Interviewer: A tyrosine on a helix marks our site on a DHHA1 domain-containing protein from Candidatus Saccharibacteria. The binder is a nanobody, and numbering is sequential along each chain.

The target is: MWRLVALLETYPDGKLTARLRGNLPIADTVAGYFGGGGHPYAAGFRVYESYDEIVRELVTATDQALQEAEQG

The starting nanobody is: QVQLVESGGGLVQAGGSLRLSCAASGSISGILNMGWYRQAPGKQREVVATSTRDGTILYADSVKGRFTISRDNDKNTVDLQMNNLKPEDTADYYCRALKLVSDDIYRAYWGQGTQVTVSS

Folding the sequences together gives this model.
């Protein structure tokens, strides 16, 4: 399984936190788009932005990271 | 705390080109990402292109090969060169900056938008 999983938590003050884990070494790359980081297989980020905006951008960032890893 | 000023929108025929520009001012230290989103009438806002400070670039699939994002580190600007425009590119285009505001937490700041209309 080479998927990336994201656990998103939202807070009343508008904060969103994300924990990313996967079977491919892209988690830190994806987290980096949002100012976060970690290990290639486990990373995270924290932002003040709406859940809907983050989900859409996260899908796009993950898809691109998967494509780049395949090309590499 | 961050002001984003957009320019370059307008009316263009299909197949044409436009260049959007966005300048950040104010409390600009700690800006990680700058980029462009768009919202067409009746649709949800979507990412078009973003660039990190170190040059990592994200494009939506629908614009790859036609749009080019560029960032000027000295001027704190991000530009979007839009070539081979299509009627489906018609939308309000918004500049967004993602800036460090506390500890390791980032906040999104948005411009007021600039309208792009592509006529057939």
């Amino acid at each position: 399984m080479w998927r990336l999983v994201a656990l998103l938590e939202t807070y009343p003050d508008g904060k969103l936190t994300a924990r990313l884990r996967g079977n491919l070494p892209i988690a830190d790359t994806v987290a980096g788009y949002f100012g976060g980081g970690g290990h290639p297989y486990a990373a995270g980020f924290r932002v003040y932005e709406s859940y809907d905006e983050i989900v859409r951008e996260l899908v796009t960032a993950t898809d691109q990271a998967l494509q780049e890893a395949e090309q590499g | 705390q961050v002001q984003l000023v957009e320019s370059g929108g307008g009316l263009v025929q299909a197949g044409g080109s436009l260049r959007l520009s966005c300048a950040a001012s104010g409390s600009i230290s700690g800006i990680l990402n700058m980029g462009w989103y768009r919202q067409a009438p009746g649709k949800q806002r979507e990412v078009v292109a973003t660039s990190t400070r170190d040059g990592t670039i994200l494009y939506a699939d629908s614009v790859k090969g036609r749009f080019t994002i560029s960032r000027d580190n000295d001027k704190n600007t991000v530009d979007l060169q839009m070539n081979n425009l299509k009627p489906e590119d018609t939308a309000d285009y918004y500049c967004r900056a993602l800036k460090l505001v506390s500890d390791d937490i980032y906040r999104a700041y948005w411009g007021q938008g600039t309208q792009v209309t592509v006529s057939s």

Designer: Structures and outcomes here are computed rather than measured, with each swap's effect inferred from how a model rates the predicted interface.

Interviewer: In the binder's CDR3, take asparagine in place of Arg96 and glutamine in place of Asp104. What happens to the interaction?

Designer: It is predicted to loosen. Arg96 forms salt bridges with target Glu49 and Glu57, and Asp104 forms one with target Arg46. With both neutralized, no reliable binding arrangement emerges. Lost charge pairing is a likely cause, though neither swap can be singled out.

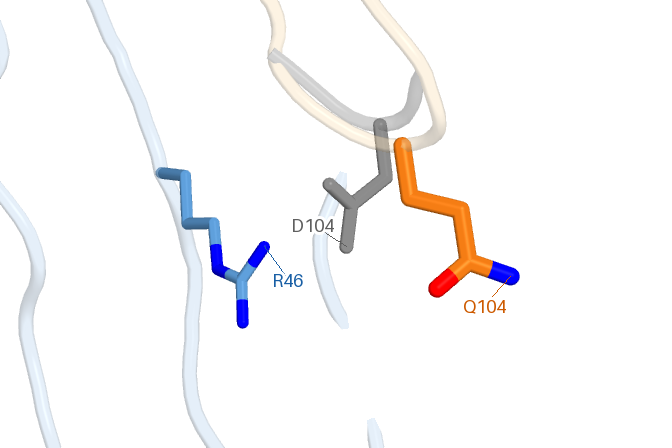
Glutamine in place of Asp104 near target Arg46, with the old side chain gray, the new one orange and the target blue. The close-ups each come from a single predicted structure, whose polar contacts are dashed; the text follows the consensus of the predictions, so the two can differ.

Interviewer: Give me a verdict on histidine in place of the binder's Asn33 and aspartate in place of Leu98: tighter, looser or the same?

Designer: Looser, by prediction. Asn33 in CDR1 hydrogen-bonds to the backbone of target Tyr33, while Leu98 in CDR3 rests against target Phe34. The variant's placement is uncertain. Histidine may fit poorly, or aspartate may be costly beside an aromatic ring.

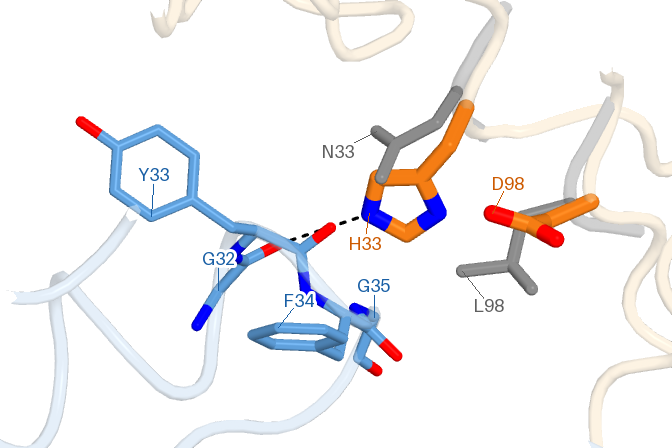
Histidine in place of Asn33 and aspartate in place of Leu98, near target Tyr33 and Phe34.

Interviewer: Suppose I order asparagine in place of the binder's Leu58. Does it bind better or worse?

Designer: Worse; predicted binding drops. This CDR2 leucine lies against Thr60, Ala61 and Gln64 on a target helix, and with asparagine the model cannot settle the complex. A smaller, polar side chain probably covers that patch poorly.

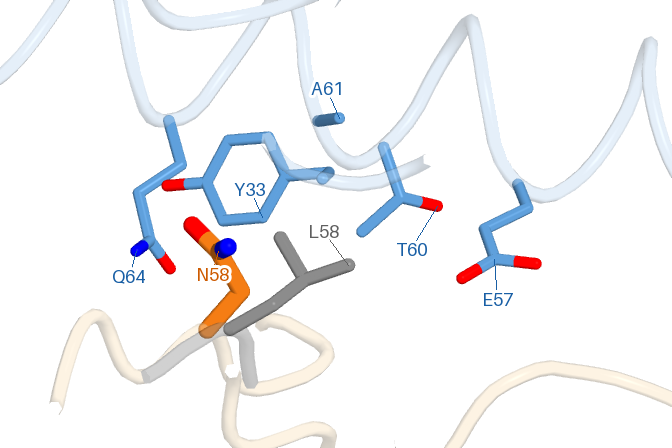
Asparagine in place of Leu58, overlaid on the earlier pose beside target Thr60, Ala61 and Gln64.

Interviewer: I'm thinking about threonine in place of Ile57 and phenylalanine in place of Tyr59, both in CDR2. Worth it?

Designer: Probably, yes. A gain in binding is predicted, and this becomes the working design, the one we build on. Both positions hydrogen-bond to target Gln64 through their backbones before and after, so the contacts don't explain the gain.

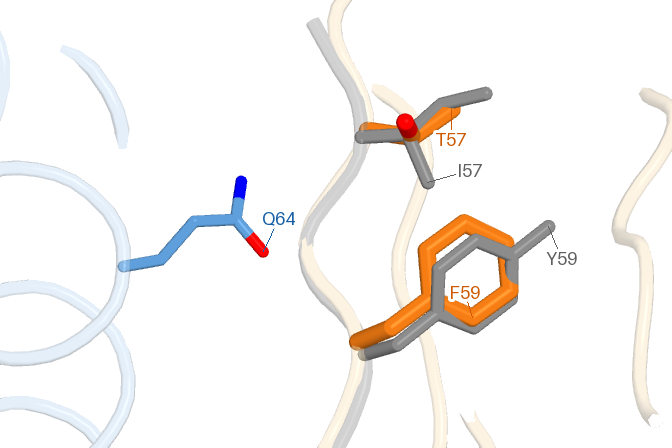
Threonine in place of Ile57 and phenylalanine in place of Tyr59, beside target Gln64.

Interviewer: Would a binder with glutamine in place of Leu58 and asparagine in place of Arg107 outcompete the working design?

Designer: No, it is expected to lose by a wide margin. Leu58 now touches target Tyr33 as well as its helix patch, and Arg107 in CDR3 leans on target Tyr48. The variant has no dependable placement. Polarity at 58 may again be the trouble, but the shorter side chain at 107 could contribute.

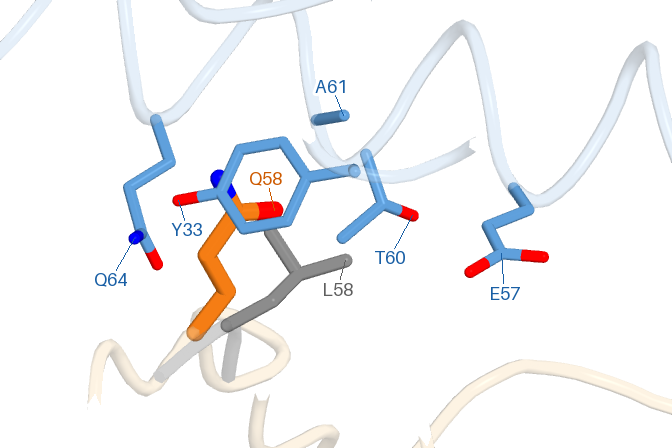
Glutamine in place of Leu58, overlaid on the earlier pose near target Tyr33, Thr60, Ala61 and Gln64.

Interviewer: What does threonine in place of the binder's Asn33 do to the interaction?

Designer: It tightens the modelled interaction, so we keep it. Yet the hydrogen bond to target Tyr33 gives way to a glancing touch. Binder Leu32 also loses its packing against target Phe34, as does binder Ala108 against target Glu49. Those losses leave the improvement unexplained.

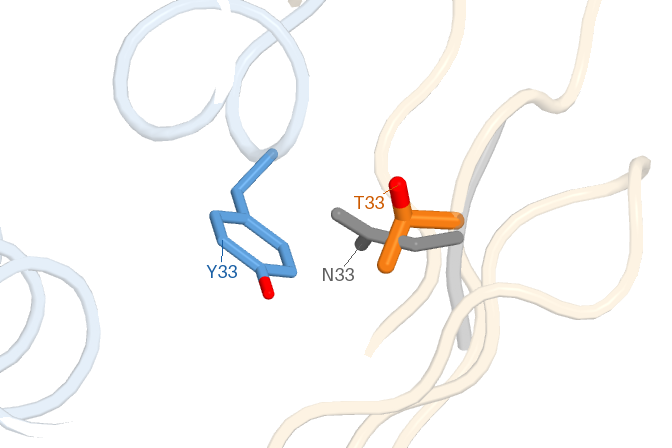
Threonine in place of Asn33, beside target Tyr33.

Interviewer: Your verdict on glutamine in place of the binder's Leu32, with glycine in place of Asp104?

Designer: Tighter in the prediction, and both carry forward. Position 32 in CDR1 only grazes the target either way, and Gly104 gives up the salt bridge to target Arg46. But the backbone of binder Asp103 now bonds to that arginine, and binder Thr33 and Thr57 gain hydrogen bonds to target Tyr33. Glycine's flexibility may let the loop settle, though the credit belongs to the pair.

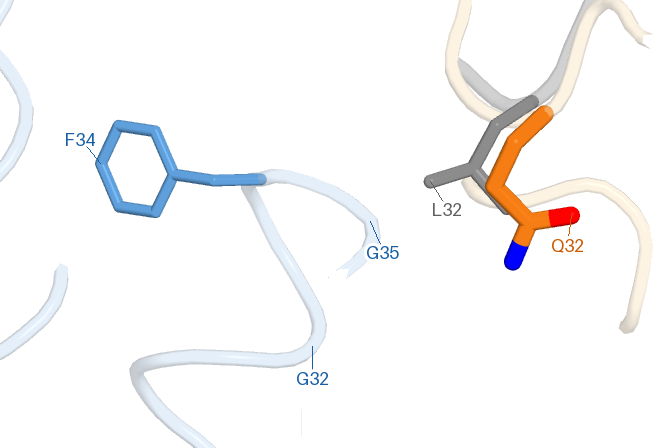
Glutamine in place of Leu32, near target Gly32, Phe34 and Gly35.

Interviewer: If I order tyrosine in place of Leu98 and arginine in place of Ala108, is that binder better or worse?

Designer: Much worse; computed binding drops sharply. Position 98 trades target Phe34 for target Val47. Arg108 gains a salt bridge with target Glu49 but loses alanine's backbone bond to target Tyr48. Framework Arg45 and Trp110 also lose hydrogen bonds, suggesting that the added bulk shifts the binder.

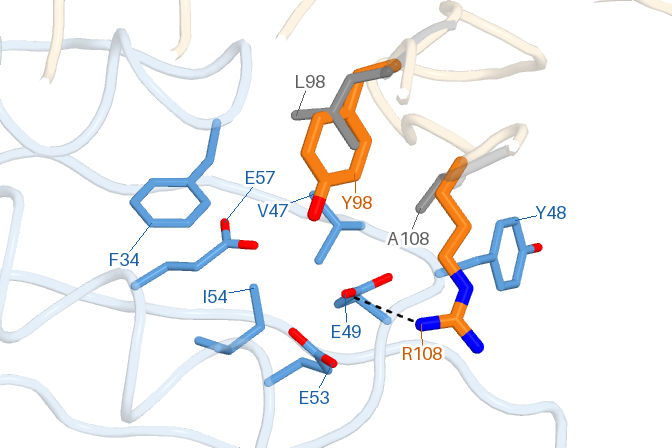
Arginine in place of Ala108 and tyrosine in place of Leu98, near target Phe34, Val47, Tyr48 and Glu49.

Interviewer: Is asparagine in place of Arg96, with glycine in place of Arg107, worthwhile for the binder?

Designer: Probably not; binding is predicted to fall steeply. The swaps remove the side chains that pair with target Glu57 and lie against target Tyr48, and no convincing complex forms. Both designs lacking Arg96 fare worse, which suggests it matters without isolating it.

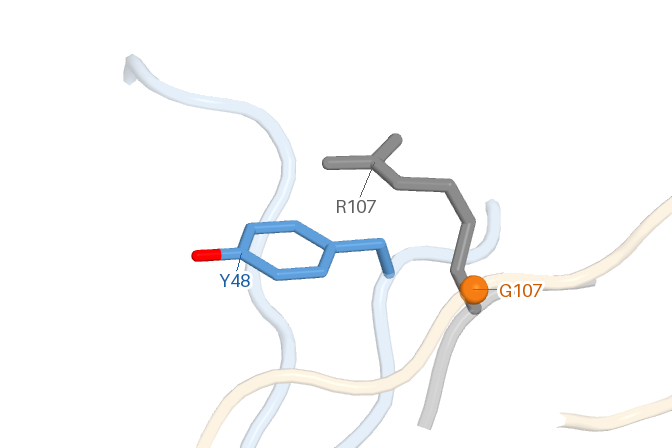
Glycine in place of Arg107, overlaid on the earlier pose beside target Tyr48.

Interviewer: Would glutamate in place of Tyr106, in CDR3, outcompete the working design?

Designer: No, it is predicted to lose heavily. Tyr106 sits against target Gly35 and bonds to its backbone, while its own backbone pairs with target Arg46 and Tyr48. With glutamate, the binder's position becomes uncertain. A charge is probably hard to accommodate against this strand edge.

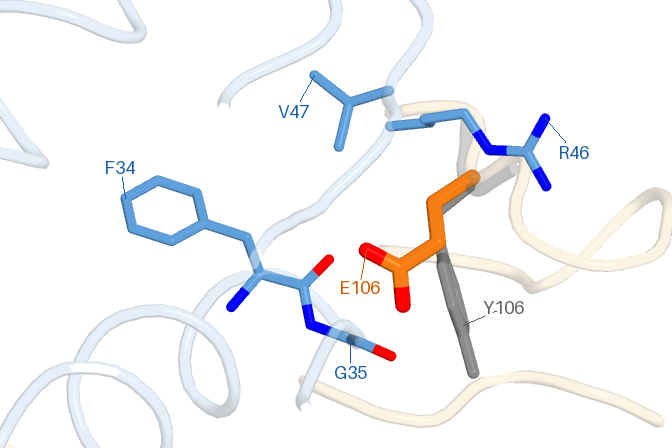
Glutamate in place of Tyr106, overlaid on the earlier pose near target Gly35, Arg46 and Val47.

Interviewer: Tell me what aspartate in place of the binder's Ile105 does.

Designer: It tightens the predicted interaction and joins the working design. Isoleucine lies along target Arg46, Val47 and Tyr48, whereas aspartate makes salt bridges with target Lys15 and Arg46. Binder Trp110 also gains packing against target Glu49. Neighbouring side chains in a strand point opposite ways, which may be why an acid suits 105 but not 106.

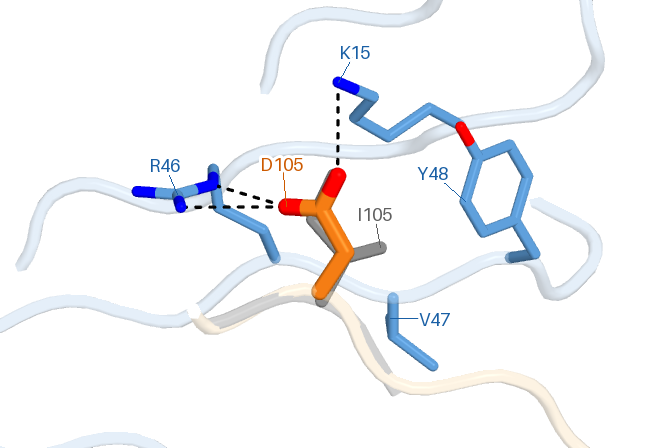
Aspartate in place of Ile105, near target Lys15, Arg46, Val47 and Tyr48.

Interviewer: Leucine in place of the binder's Thr33 and alanine in place of Tyr106: tighter, looser or the same?

Designer: Far looser, as modelled. Leu33 touches target Tyr33 but loses threonine's hydrogen bond, and binder Thr56 and Thr57 lose their contacts with that tyrosine. Ala106 keeps the backbone pairing and meets target Val47, but lets go of target Gly35. Alanine may be too small, though either swap could be responsible.

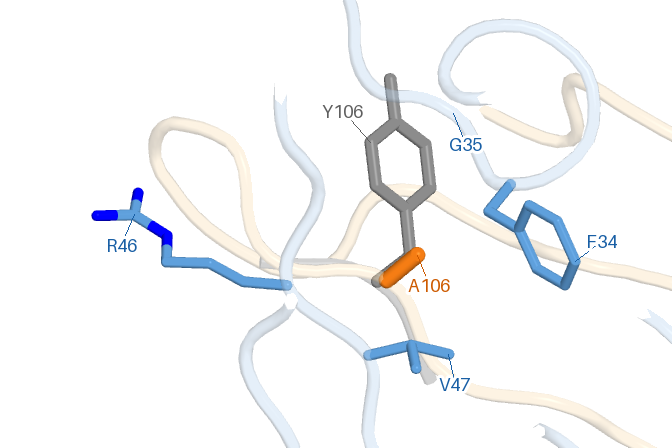
Alanine in place of Tyr106, near target Gly35, Arg46 and Val47.

Interviewer: I'm deciding whether to order phenylalanine in place of the binder's Tyr106. Better or worse?

Designer: Neither; predicted binding is about the same, so the working design keeps tyrosine. Phenylalanine preserves the packing against target Gly35 and the backbone pairing. Only the hydrogen bond to Gly35 goes, so the hydroxyl appears dispensable.

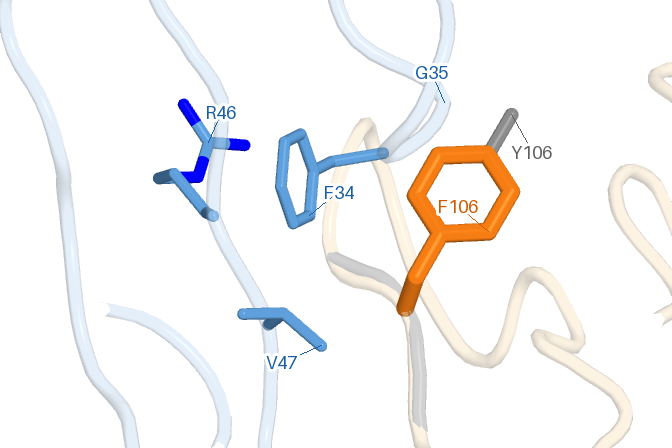
Phenylalanine in place of Tyr106, near target Gly35, Arg46 and Val47.

Interviewer: How about arginine in place of the binder's Leu58? Worth it?

Designer: Probably not; a large fall in binding is predicted. Leucine nestles among target Tyr33, Thr60, Ala61 and Gln64, and arginine yields no trustworthy arrangement. Together with the asparagine and glutamine designs, this suggests the patch wants a nonpolar partner.

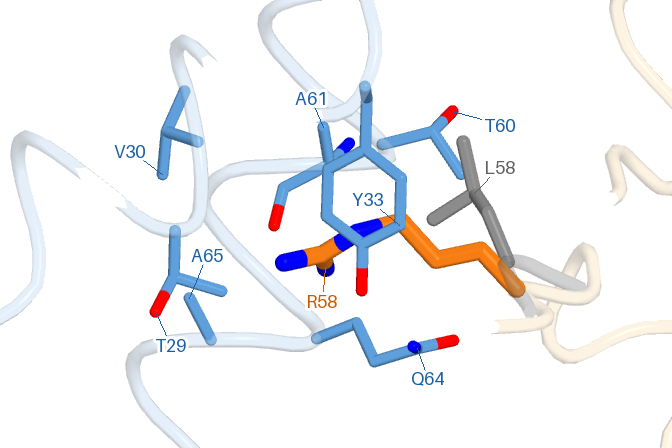
Arginine in place of Leu58, overlaid on the earlier pose near target Tyr33, Thr60, Ala61 and Gln64.

Interviewer: Would tyrosine in place of Thr50, in CDR2, beat the working design for the target?

Designer: No, it is expected to lose badly. Threonine only brushes target Tyr33 and Glu57. Tyrosine presses against Tyr33, and CDR3 gains contacts, including a salt bridge from Arg96 to target Glu49. But binder Thr33 and Tyr106 lose their side-chain hydrogen bonds, and framework Val47 leaves target Glu57. The ring may wedge the surfaces out of alignment.

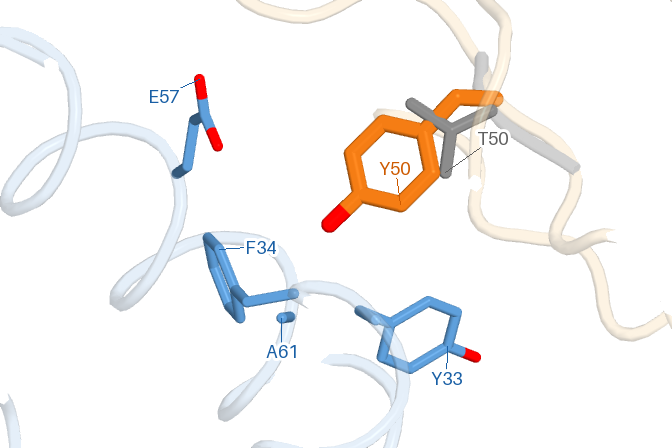
Tyrosine in place of Thr50, near target Tyr33, Phe34, Glu57 and Ala61.

Interviewer: What do aspartate in place of the binder's Thr56 and leucine in place of Tyr106 do to the interaction?

Designer: They are predicted to tighten it, and both stay. Asp56 in CDR2 makes no lasting contact, where threonine touches target Tyr33. Leu106 keeps the backbone pairing and reaches target Val47 as well as Gly35. Binder Thr57 loses its bond to target Tyr33, and binder Val101 and Ala108 lose contacts with target Tyr48. Leucine's nonpolar fit may outweigh those losses, but its effect can't be separated from aspartate's.

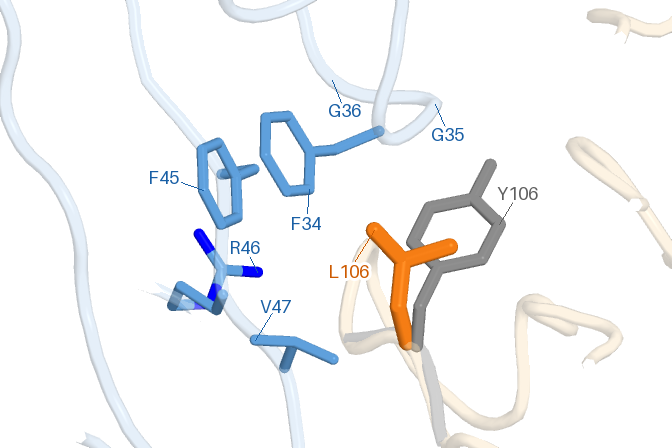
Leucine in place of Tyr106, near target Phe34, Gly35, Arg46 and Val47.

Interviewer: Which design comes out best overall?

Designer: That one, with a confidently modelled interface and far better predicted binding than the start. It carries Gln32, Thr33, Asp56, Thr57, Phe59, Gly104, Asp105 and Leu106.

Its sequence is: QVQLVESGGGLVQAGGSLRLSCAASGSISGIQTMGWYRQAPGKQREVVATSTRDGDTLFADSVKGRFTISRDNDKNTVDLQMNNLKPEDTADYYCRALKLVSDGDLRAYWGQGTQVTVSS

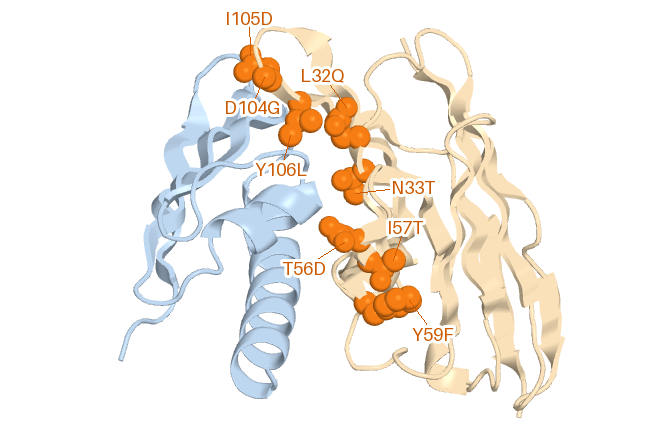
The whole final complex, with the target pale blue, the binder pale orange and side chains that differ from the start as orange spheres.

Interviewer: So what does this target want from a binder?

Designer: The predictions favor a CDR3 that pairs its backbone with the target strand at Arg46 and Tyr48. Binder position 106 suits leucine or an aromatic ring, while 105 suits an acid facing target Lys15 and Arg46. They also favor leucine at binder 58 against the helices, flanked by backbone bonds to target Gln64, and threonine at binder 33 beside target Tyr33.

With less certainty, since the evidence comes from paired swaps, they favor keeping binder Arg96 for target Glu57, Leu98 for target Phe34 and Arg107 for target Tyr48. They argue against polar or charged side chains at binder 58, glutamate at 106, a bulky ring at 50, and enlarging 98 and 108 together.